# Tuning a minibinder against an Imm30 family immunity protein

The surface this binder covers is mostly helical, with aromatic and aliphatic side chains set among many acidic ones, and short stretches of loop alongside. It belongs to an Imm30 family immunity protein from Clostridium sp. DJ247. The binder is a helical miniprotein of 94 residues.

Target sequence: MSFKKEIFELREITAEEFGDAEAFIEIYEYLWDNADNSIIADLCSVFNDNMSFDSLIGNFNEMILDIASRCGLESGMIEITKGTPRMLPQGKEWAIRMHKLILNSEPYNNFYINAIKKVDETTRRVIVDILNQIKKQQPNEYSNKVDKILEQVC

Starting binder: MKEEVVRKVRELLQEAIKAGKIDREEIREELEEVVEDYDEEEAIKALKEVQKSIMEEMEEKASGELLRLYIRFNLLVSAVINSLKKDLKRRRER

Here is the predicted structure of the unmutated complex.
């Protein structure tokens, strides 16, 4: 709750064509240093594929995963999976990237599977659709990883 | 021009990596100096090119503190790009 103002400001900045980059950087660094897993789902709502400084937005995935690792992967993965629908449709590429990063790191696997099992059916369907899209886009790299996850959550 | 901007930006990144830290205001100022005498549109293109190579390098090499250092540097490049885009738009609108 202490971070609602910060997330609102990020959303406002990223909605503008020429948002205040210095304000963005200050809030981004502040959240990375001070936030916990409670902000992850709200941060997911900030993602947008068509931002004017899209490289700034792309770095949210790394911050979110670092927060989850620092503050607890069990609750962090739950928050990431709950937040994923809030990236859609406007941040679909970022959602795909986030879930690829998770798939690429073996220590995340069990926490990710458990998180997918714990979210509601609508959210789970969204995650499954993203996983299937990853498999379709890069079958040689991701088919086994995706199939392993889907086997356990479907 | 593009090659010179890319080279100077990469030199700044390597100095930051060697130092293990980034002074945000100092690096922002140095990046602005790298591009200050160049056409905004050309500077933006060069900065985006070097940004892409930095992201690729980050994905290959970086974890932990090094990863965060790469991200901090890239955010400052993006801030300079945004500033140049604002200047370009103002010039064209008069």
């Amino acid at each position: 709750m202490s971070f609602k103002k910060e997330i609102f400001e990020l959303r406002e900045i990223t909605a503008e064509e020429f948002g205040d980059a210095e304000a963005f950087i200050e809030i981004y660094e502040y959240l990375w240093d001070n936030a916990d897993n409670s902000i992850i789902a709200d941060l997911c709502s900030v993602f947008n594929d068509n931002m004017s400084f899209d490289s700034l937005i792309g770095n949210f995935n790394e911050m979110i995963l670092d927060i989850a690792s620092r503050c607890g992967l069990e609750s962090g993965m739950i928050e990431i999976t709950k937040g994923t629908p809030r990236m859609l449709p406007q941040g679909k590429e970022w959602a795909i990237r986030m879930h690829k990063l998770i798939l690429n790191s073996e220590p995340y696997n069990n926490f990710y599977i458990n998180a997918i099992k714990k979210v509601d059916e609508t959210t789970r369907r969204v995650i499954v659709d993203i996983l299937n899209q990853i498999k379709k886009q890069q079958p040689n790299e991701y088919s086994n990883k995706v199939d392993k996850i889907l086997e356990q959550v479907c | 021009m593009k090659e010179e901007v890319v080279r100077k930006v990469r030199e700044l990144l390597q100095e930051a990596i060697k130092a293990g830290k980034i002074d945000r205001e100092e690096i922002r100022e140095e990046l602005e100096e790298v591009v200050e005498d160049y056409d905004e549109e050309e500077a933006i293109k060069a900065l985006k090119e070097v940004q892409k190579s930095i992201m690729e390098e980050m994905e290959e090499k970086a974890s932990g503190e090094l990863l965060r250092l790469y991200i901090r540097f890239n955010l400052l490049v993006s801030a300079v790009i945004n500033s140049l885009k604002k200047d370009l738009k103002r010039r064209r609108e008069r």

Each round alters the parent sequence, meaning the best design so far, and is compared with it. All structures and binding effects here are computed estimates that only experiments could confirm.

## Round 1: S78K

The binder's Ser78, in helix 4, rests against the target's Leu56. In the presence of S78K, predicted binding appears diminished.

Lysine reaches the target's Phe53 as well as Leu56 and hydrogen-bonds to the Ser52 backbone, but the binder's Asn82 loses touch with Phe53. A long, charged side chain probably suits this hydrophobic spot poorly. Ser78 stays.

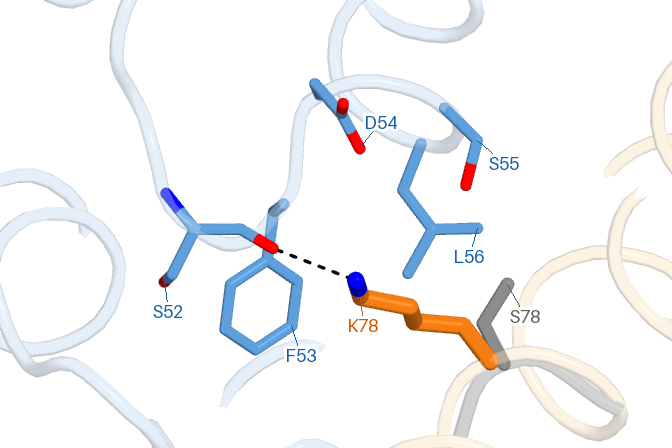
S78K near the target's Ser52, Phe53 and Leu56, with the old side chain gray, the new one orange and target residues blue. Here and below, any dashes link polar atoms that lie close in one sampled model; the text goes by what most predictions agree on, which may be fewer bonds.

## Round 2: N82I

One turn along, the binder's Asn82 hydrogen-bonds to the backbone of the target's Gly19 and lies against Phe53. Here N82I raises predicted binding.

Isoleucine gives up the hydrogen bond and nestles against the target's Phe53 and Leu56, while the binder's Glu59 gains a salt bridge to the target's Arg97. A compact nonpolar side chain likely matches these neighbors better than an amide does. N82I joins the parent sequence.

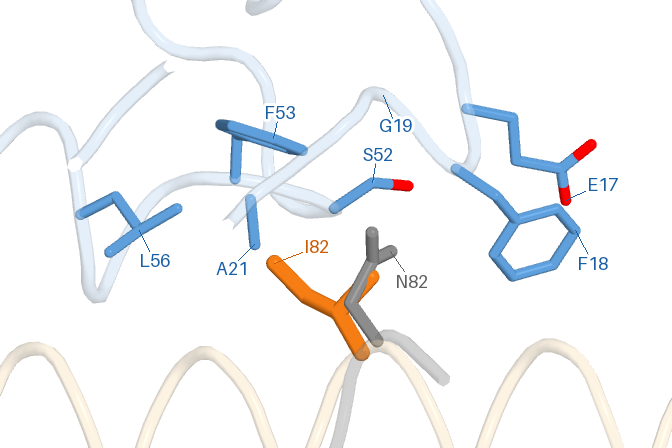
N82I beside the target's Gly19, Phe53 and Leu56.

## Round 3: L75V

The binder's Leu75, also in helix 4, sits on the target's Ile25 and Tyr28. The modeled complex suggests that L75V greatly loosens binding.

Valine touches the target's Ile25 and Leu56 but no longer Tyr28, and the binder's Arg68 loses a salt bridge to the target's Glu29. The shorter side chain seems to leave this hydrophobic patch underfilled. Leu75 is kept.

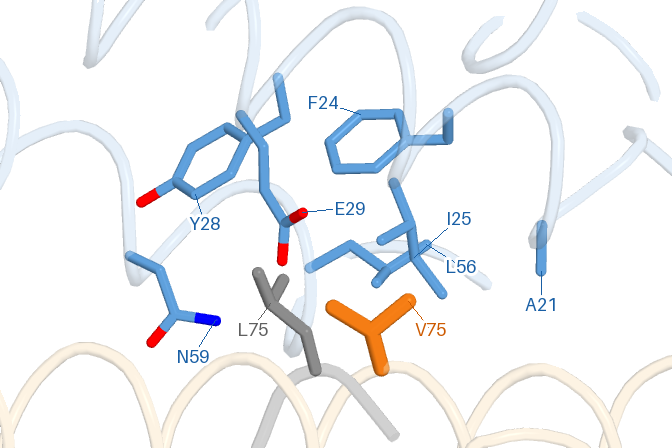
L75V among the target's Ile25, Tyr28 and Leu56.

## Round 4: R72Q and K86Q

In helix 4, the binder's Arg72 lies along the target's Glu29 and pairs with its charge, while Lys86 leans on the target's Phe18. With R72Q and K86Q together, computed binding appears weaker.

Gln86 still meets Phe18, but Gln72 offers Glu29 only a hydrogen bond. The thinner contact at 72 is a plausible cause, though this round cannot separate the substitutions. Neither is kept.

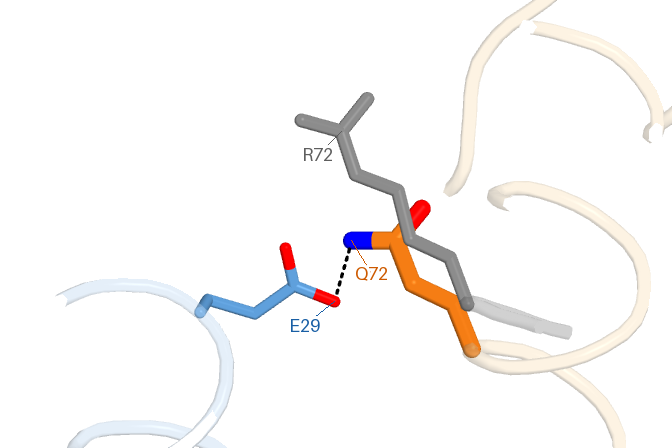
R72Q next to the target's Glu29.

## Round 5: R24K and R68M

In the current model, the binder's Arg24, in helix 2, forms a salt bridge with the target's Glu22. Its Arg68, in helix 4, bridges to the target's Glu29 and Asp33 and lies against Trp32. Here R24K with R68M sharply lowers predicted binding.

The complex cannot be modeled reliably, so the new contacts are unknown. Lysine preserves a positive charge and methionine does not, which makes R68M the likelier culprit on this acidic surface, without proving it. Both arginines remain.

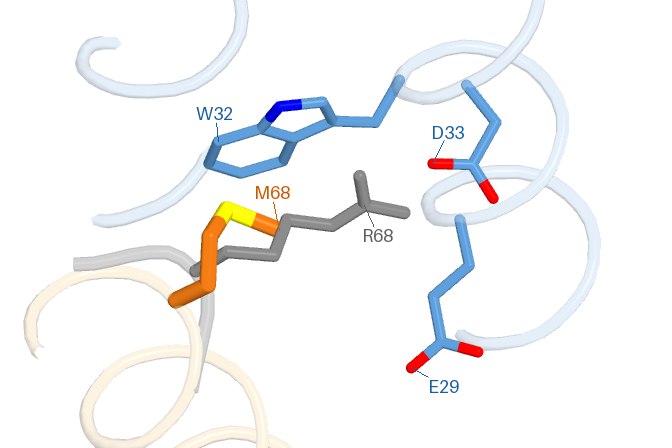
R68M near the target's Glu29, Trp32 and Asp33.

## Round 6: I71V and R72F

The binder's Ile71, in helix 4, touches the target's Tyr28, Trp32, Asn59 and Glu62, and neighboring Arg72 pairs with the target's Glu29. The modeled complex suggests that I71V with R72F tightens binding.

Valine keeps the same partners. Phenylalanine gives up the salt bridge but spreads across the target's Ile25, Tyr28, Glu29 and Trp32. Elsewhere, the binder's Arg24 now pairs with Glu29, and its Met55 and Leu67 reach the target's Trp94 and Glu62, respectively. Broader nonpolar coverage may explain the gain, but the credit belongs to the pair. Both enter the parent sequence.

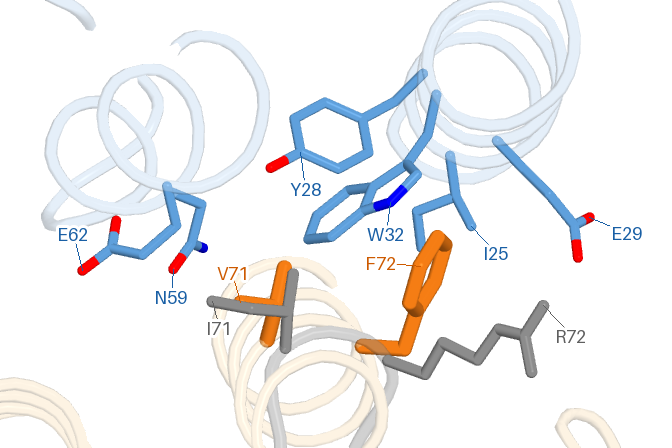
I71V and R72F against the target's Ile25, Tyr28, Glu29, Trp32, Asn59 and Glu62.

## Round 7: F72Q

This round changes only the binder's Phe72, which covers the target's Ile25, Tyr28, Glu29 and Trp32. In the presence of F72Q, predicted binding appears greatly diminished.

Glutamine manages just a hydrogen bond to Glu29, and the binder's Arg68 loses its bridge to that residue. Position 72 seems to need broad packing, which the ring supplies and a polar amide cannot replace. Phe72 stays.

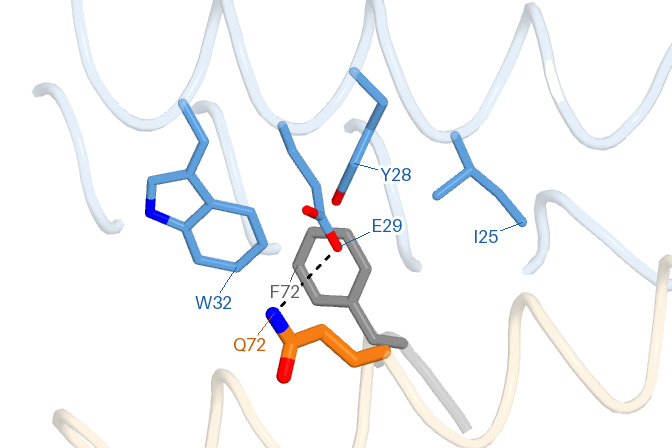
F72Q facing the target's Ile25, Tyr28, Glu29 and Trp32.

## Round 8: E59D

In helix 3, the binder's Glu59 forms a salt bridge with the target's Arg97 and touches Leu101. Here E59D keeps predicted binding about steady.

Aspartate retains both contacts, although its charge sits near the target's similarly negative Glu62. Either acid apparently serves as a partner for Arg97. The parent sequence keeps Glu59.

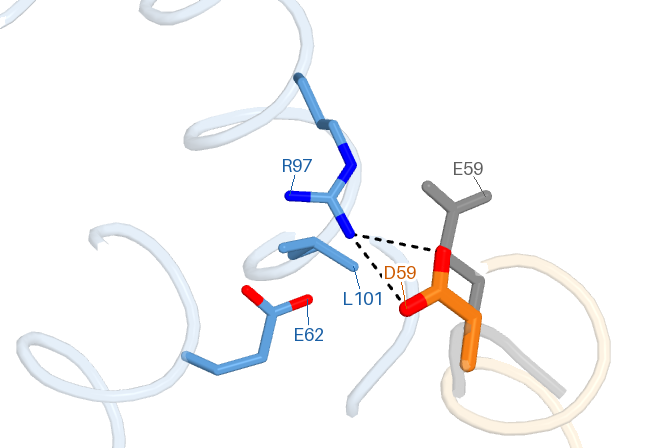
E59D near the target's Glu62, Arg97 and Leu101.

## Round 9: K86V

The binder's Lys86 rests on Phe18, in a loop of the target. The modeled complex suggests that K86V leaves binding essentially unchanged.

Valine meets the same ring, so lysine probably contributes through its hydrocarbon stem more than its charge. That also points toward position 72 as the source of the loss in round 4. Lys86 is retained.

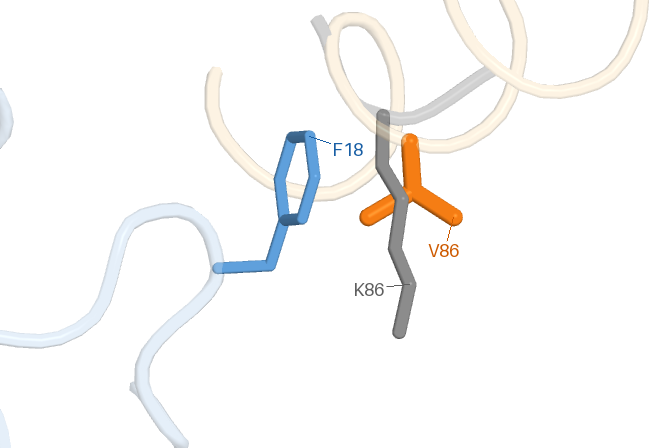
K86V beside the target's Phe18.

## Round 10: I82Y

In the current parent sequence, the binder's Ile82 is modeled against the target's Phe18. With I82Y, predicted binding appears reduced.

Tyrosine hydrogen-bonds to the target's backbone at Glu17, Phe18 and Gly19 and reaches Phe53. Farther away, however, the binder's Met55, Glu59 and Leu67 lose their respective contacts with the target's Trp94, Arg97 and Glu62. The bulky ring may shift the whole binder, trading distant contacts for local ones. Ile82 stays.

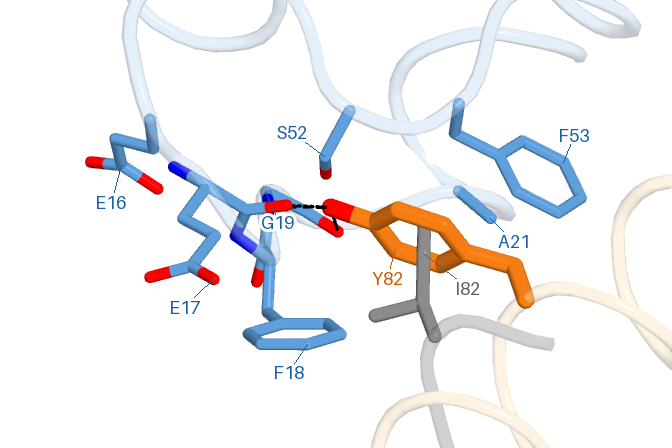
I82Y by the target's Glu17, Phe18, Gly19 and Phe53.

## Round 11: K85R

The binder's Lys85, in helix 4, touches the target's Phe18 and forms a salt bridge with Asp54. Here K85R holds computed binding roughly level.

Arginine stays on Phe18 and exchanges the salt bridge for a hydrogen bond to the backbone of the target's Glu17. The two arrangements seem comparable, and Lys85 is kept.

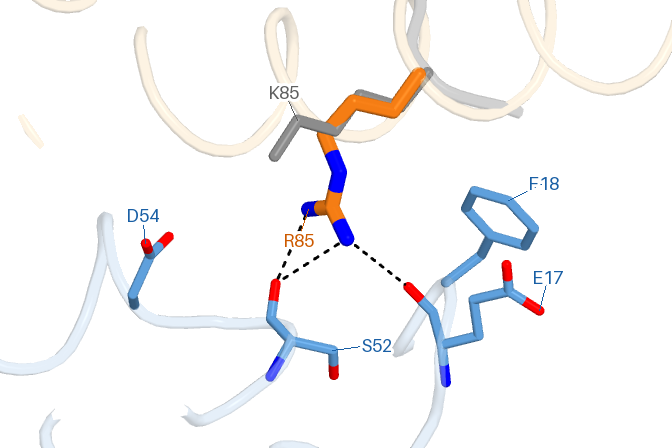
K85R near the target's Glu17, Phe18 and Asp54.

## Round 12: E60Y

The binder's Glu60, in helix 3, has no consistent partner on the target. The modeled complex suggests that E60Y tightens binding.

Tyrosine hydrogen-bonds to the target's Glu141. Its length and hydroxyl group likely suit a carboxylate that glutamate would tend to repel. E60Y joins the parent sequence.

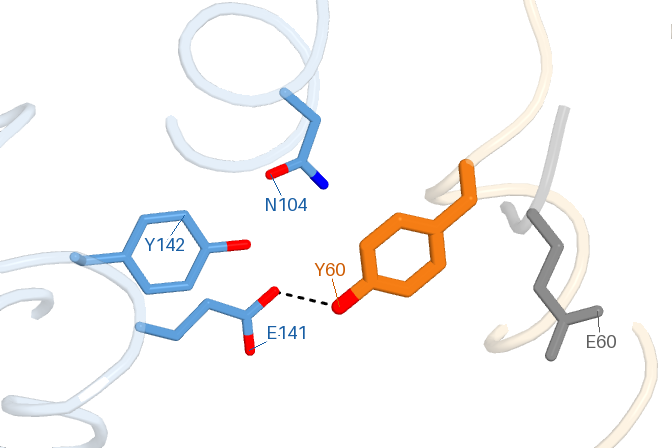
E60Y near the target's Asn104, Glu141 and Tyr142.

## Round 13: M55L

The binder's Met55, in helix 3, lies against the target's Trp94 and Arg97, and its backbone hydrogen-bonds to Arg97. In the presence of M55L, predicted binding appears largely unaffected.

Leucine keeps Trp94 and the backbone bond and touches the target's Gly58, while the binder's Lys85 loses its bridge to the target's Asp54. Either medium-sized hydrophobic side chain seems adequate. Met55 remains.

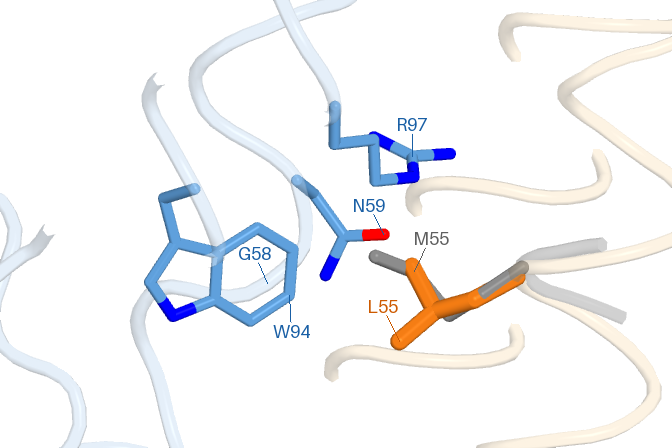
M55L among the target's Gly58, Trp94 and Arg97.

## Round 14: S63G

The binder's Ser63, in the loop before helix 4, only grazes the target's Asp66 and Ser69. Here S63G keeps predicted binding about the same.

Glycine makes no lasting contact, and the binder's Met58 slips off the target's Glu62. These peripheral contacts probably contribute little. Ser63 is retained.

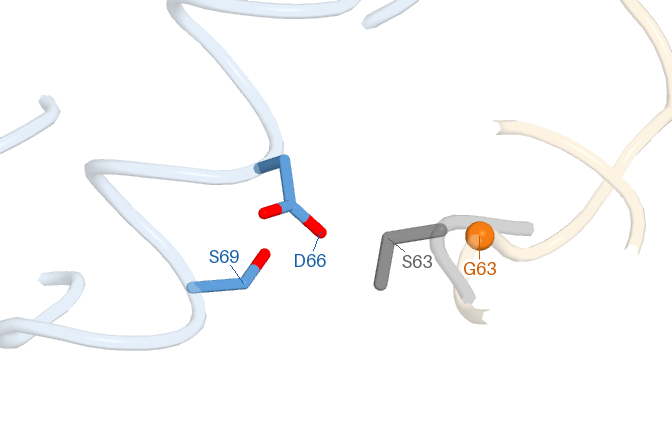
S63G near the target's Asp66 and Ser69.

## Round 15: R7A and R24M

The binder's Arg7, in helix 1, has no steady contact with the target, while Arg24 touches the target's Ile25 and pairs with Glu29. The modeled complex suggests that R7A with R24M does not appreciably change binding.

Ala7 also lacks a partner, and Met24 merely brushes Ile25. The salt bridge from position 24 thus looks dispensable, which adds to the suspicion on R68M in round 5, although the parent sequence has since changed. Neither substitution is kept.

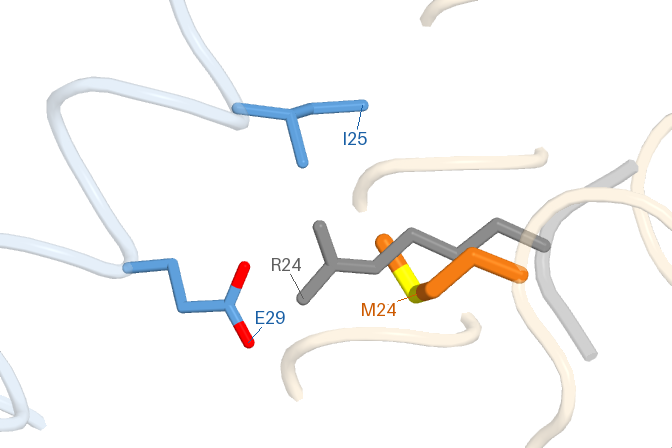
R24M beside the target's Ile25 and Glu29.

## The resulting design

The best design is the one from round 12, carrying E60Y, I71V, R72F and N82I. It is predicted to bind far better than the starting binder, and its interface is modeled with confidence.

Final binder: MKEEVVRKVRELLQEAIKAGKIDREEIREELEEVVEDYDEEEAIKALKEVQKSIMEEMEYKASGELLRLYVFFNLLVSAVIISLKKDLKRRRER

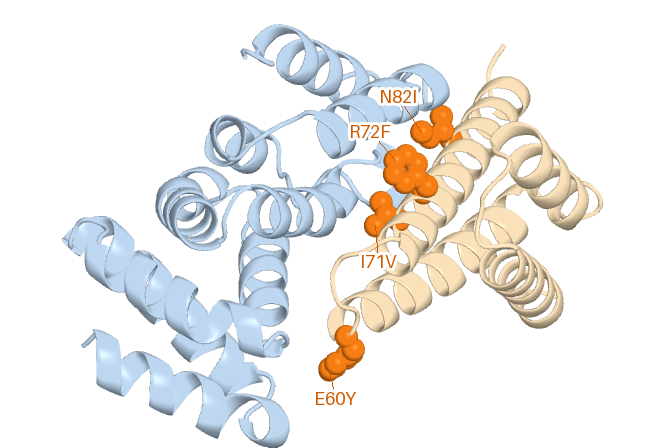
The whole final complex, with the target pale blue, the binder pale orange and side chains that differ from the start as orange spheres.

## What this target wants

The predictions favor a hydrophobic stripe along the binder's helix 4. Phenylalanine at 72 and leucine at 75, with valine alongside at 71, cover the target's patch around Ile25, Tyr28 and Trp32. Farther along, they favor small serine over lysine at 78, and compact, nonpolar isoleucine at 82, by the target's Phe18 and Leu56.

Polar contacts flank this stripe. The binder's Arg68, paired with the target's Glu29 and Asp33, looks worth preserving, though it is never changed alone. On helix 3, the models favor tyrosine at 60 for the target's Glu141, and accept either acid at 59 for Arg97 and methionine or leucine at 55 for Trp94. Binder positions 7, 63, 85 and 86 tolerate the substitutions in rounds 9 to 15, as does the arginine-to-methionine change at 24.

The predictions disfavor shortening Leu75, placing glutamine at 72, and putting lysine at 78 or tyrosine at 82. On this modeled surface, an added hydrogen bond does not appear to make up for disturbing the hydrophobic fit.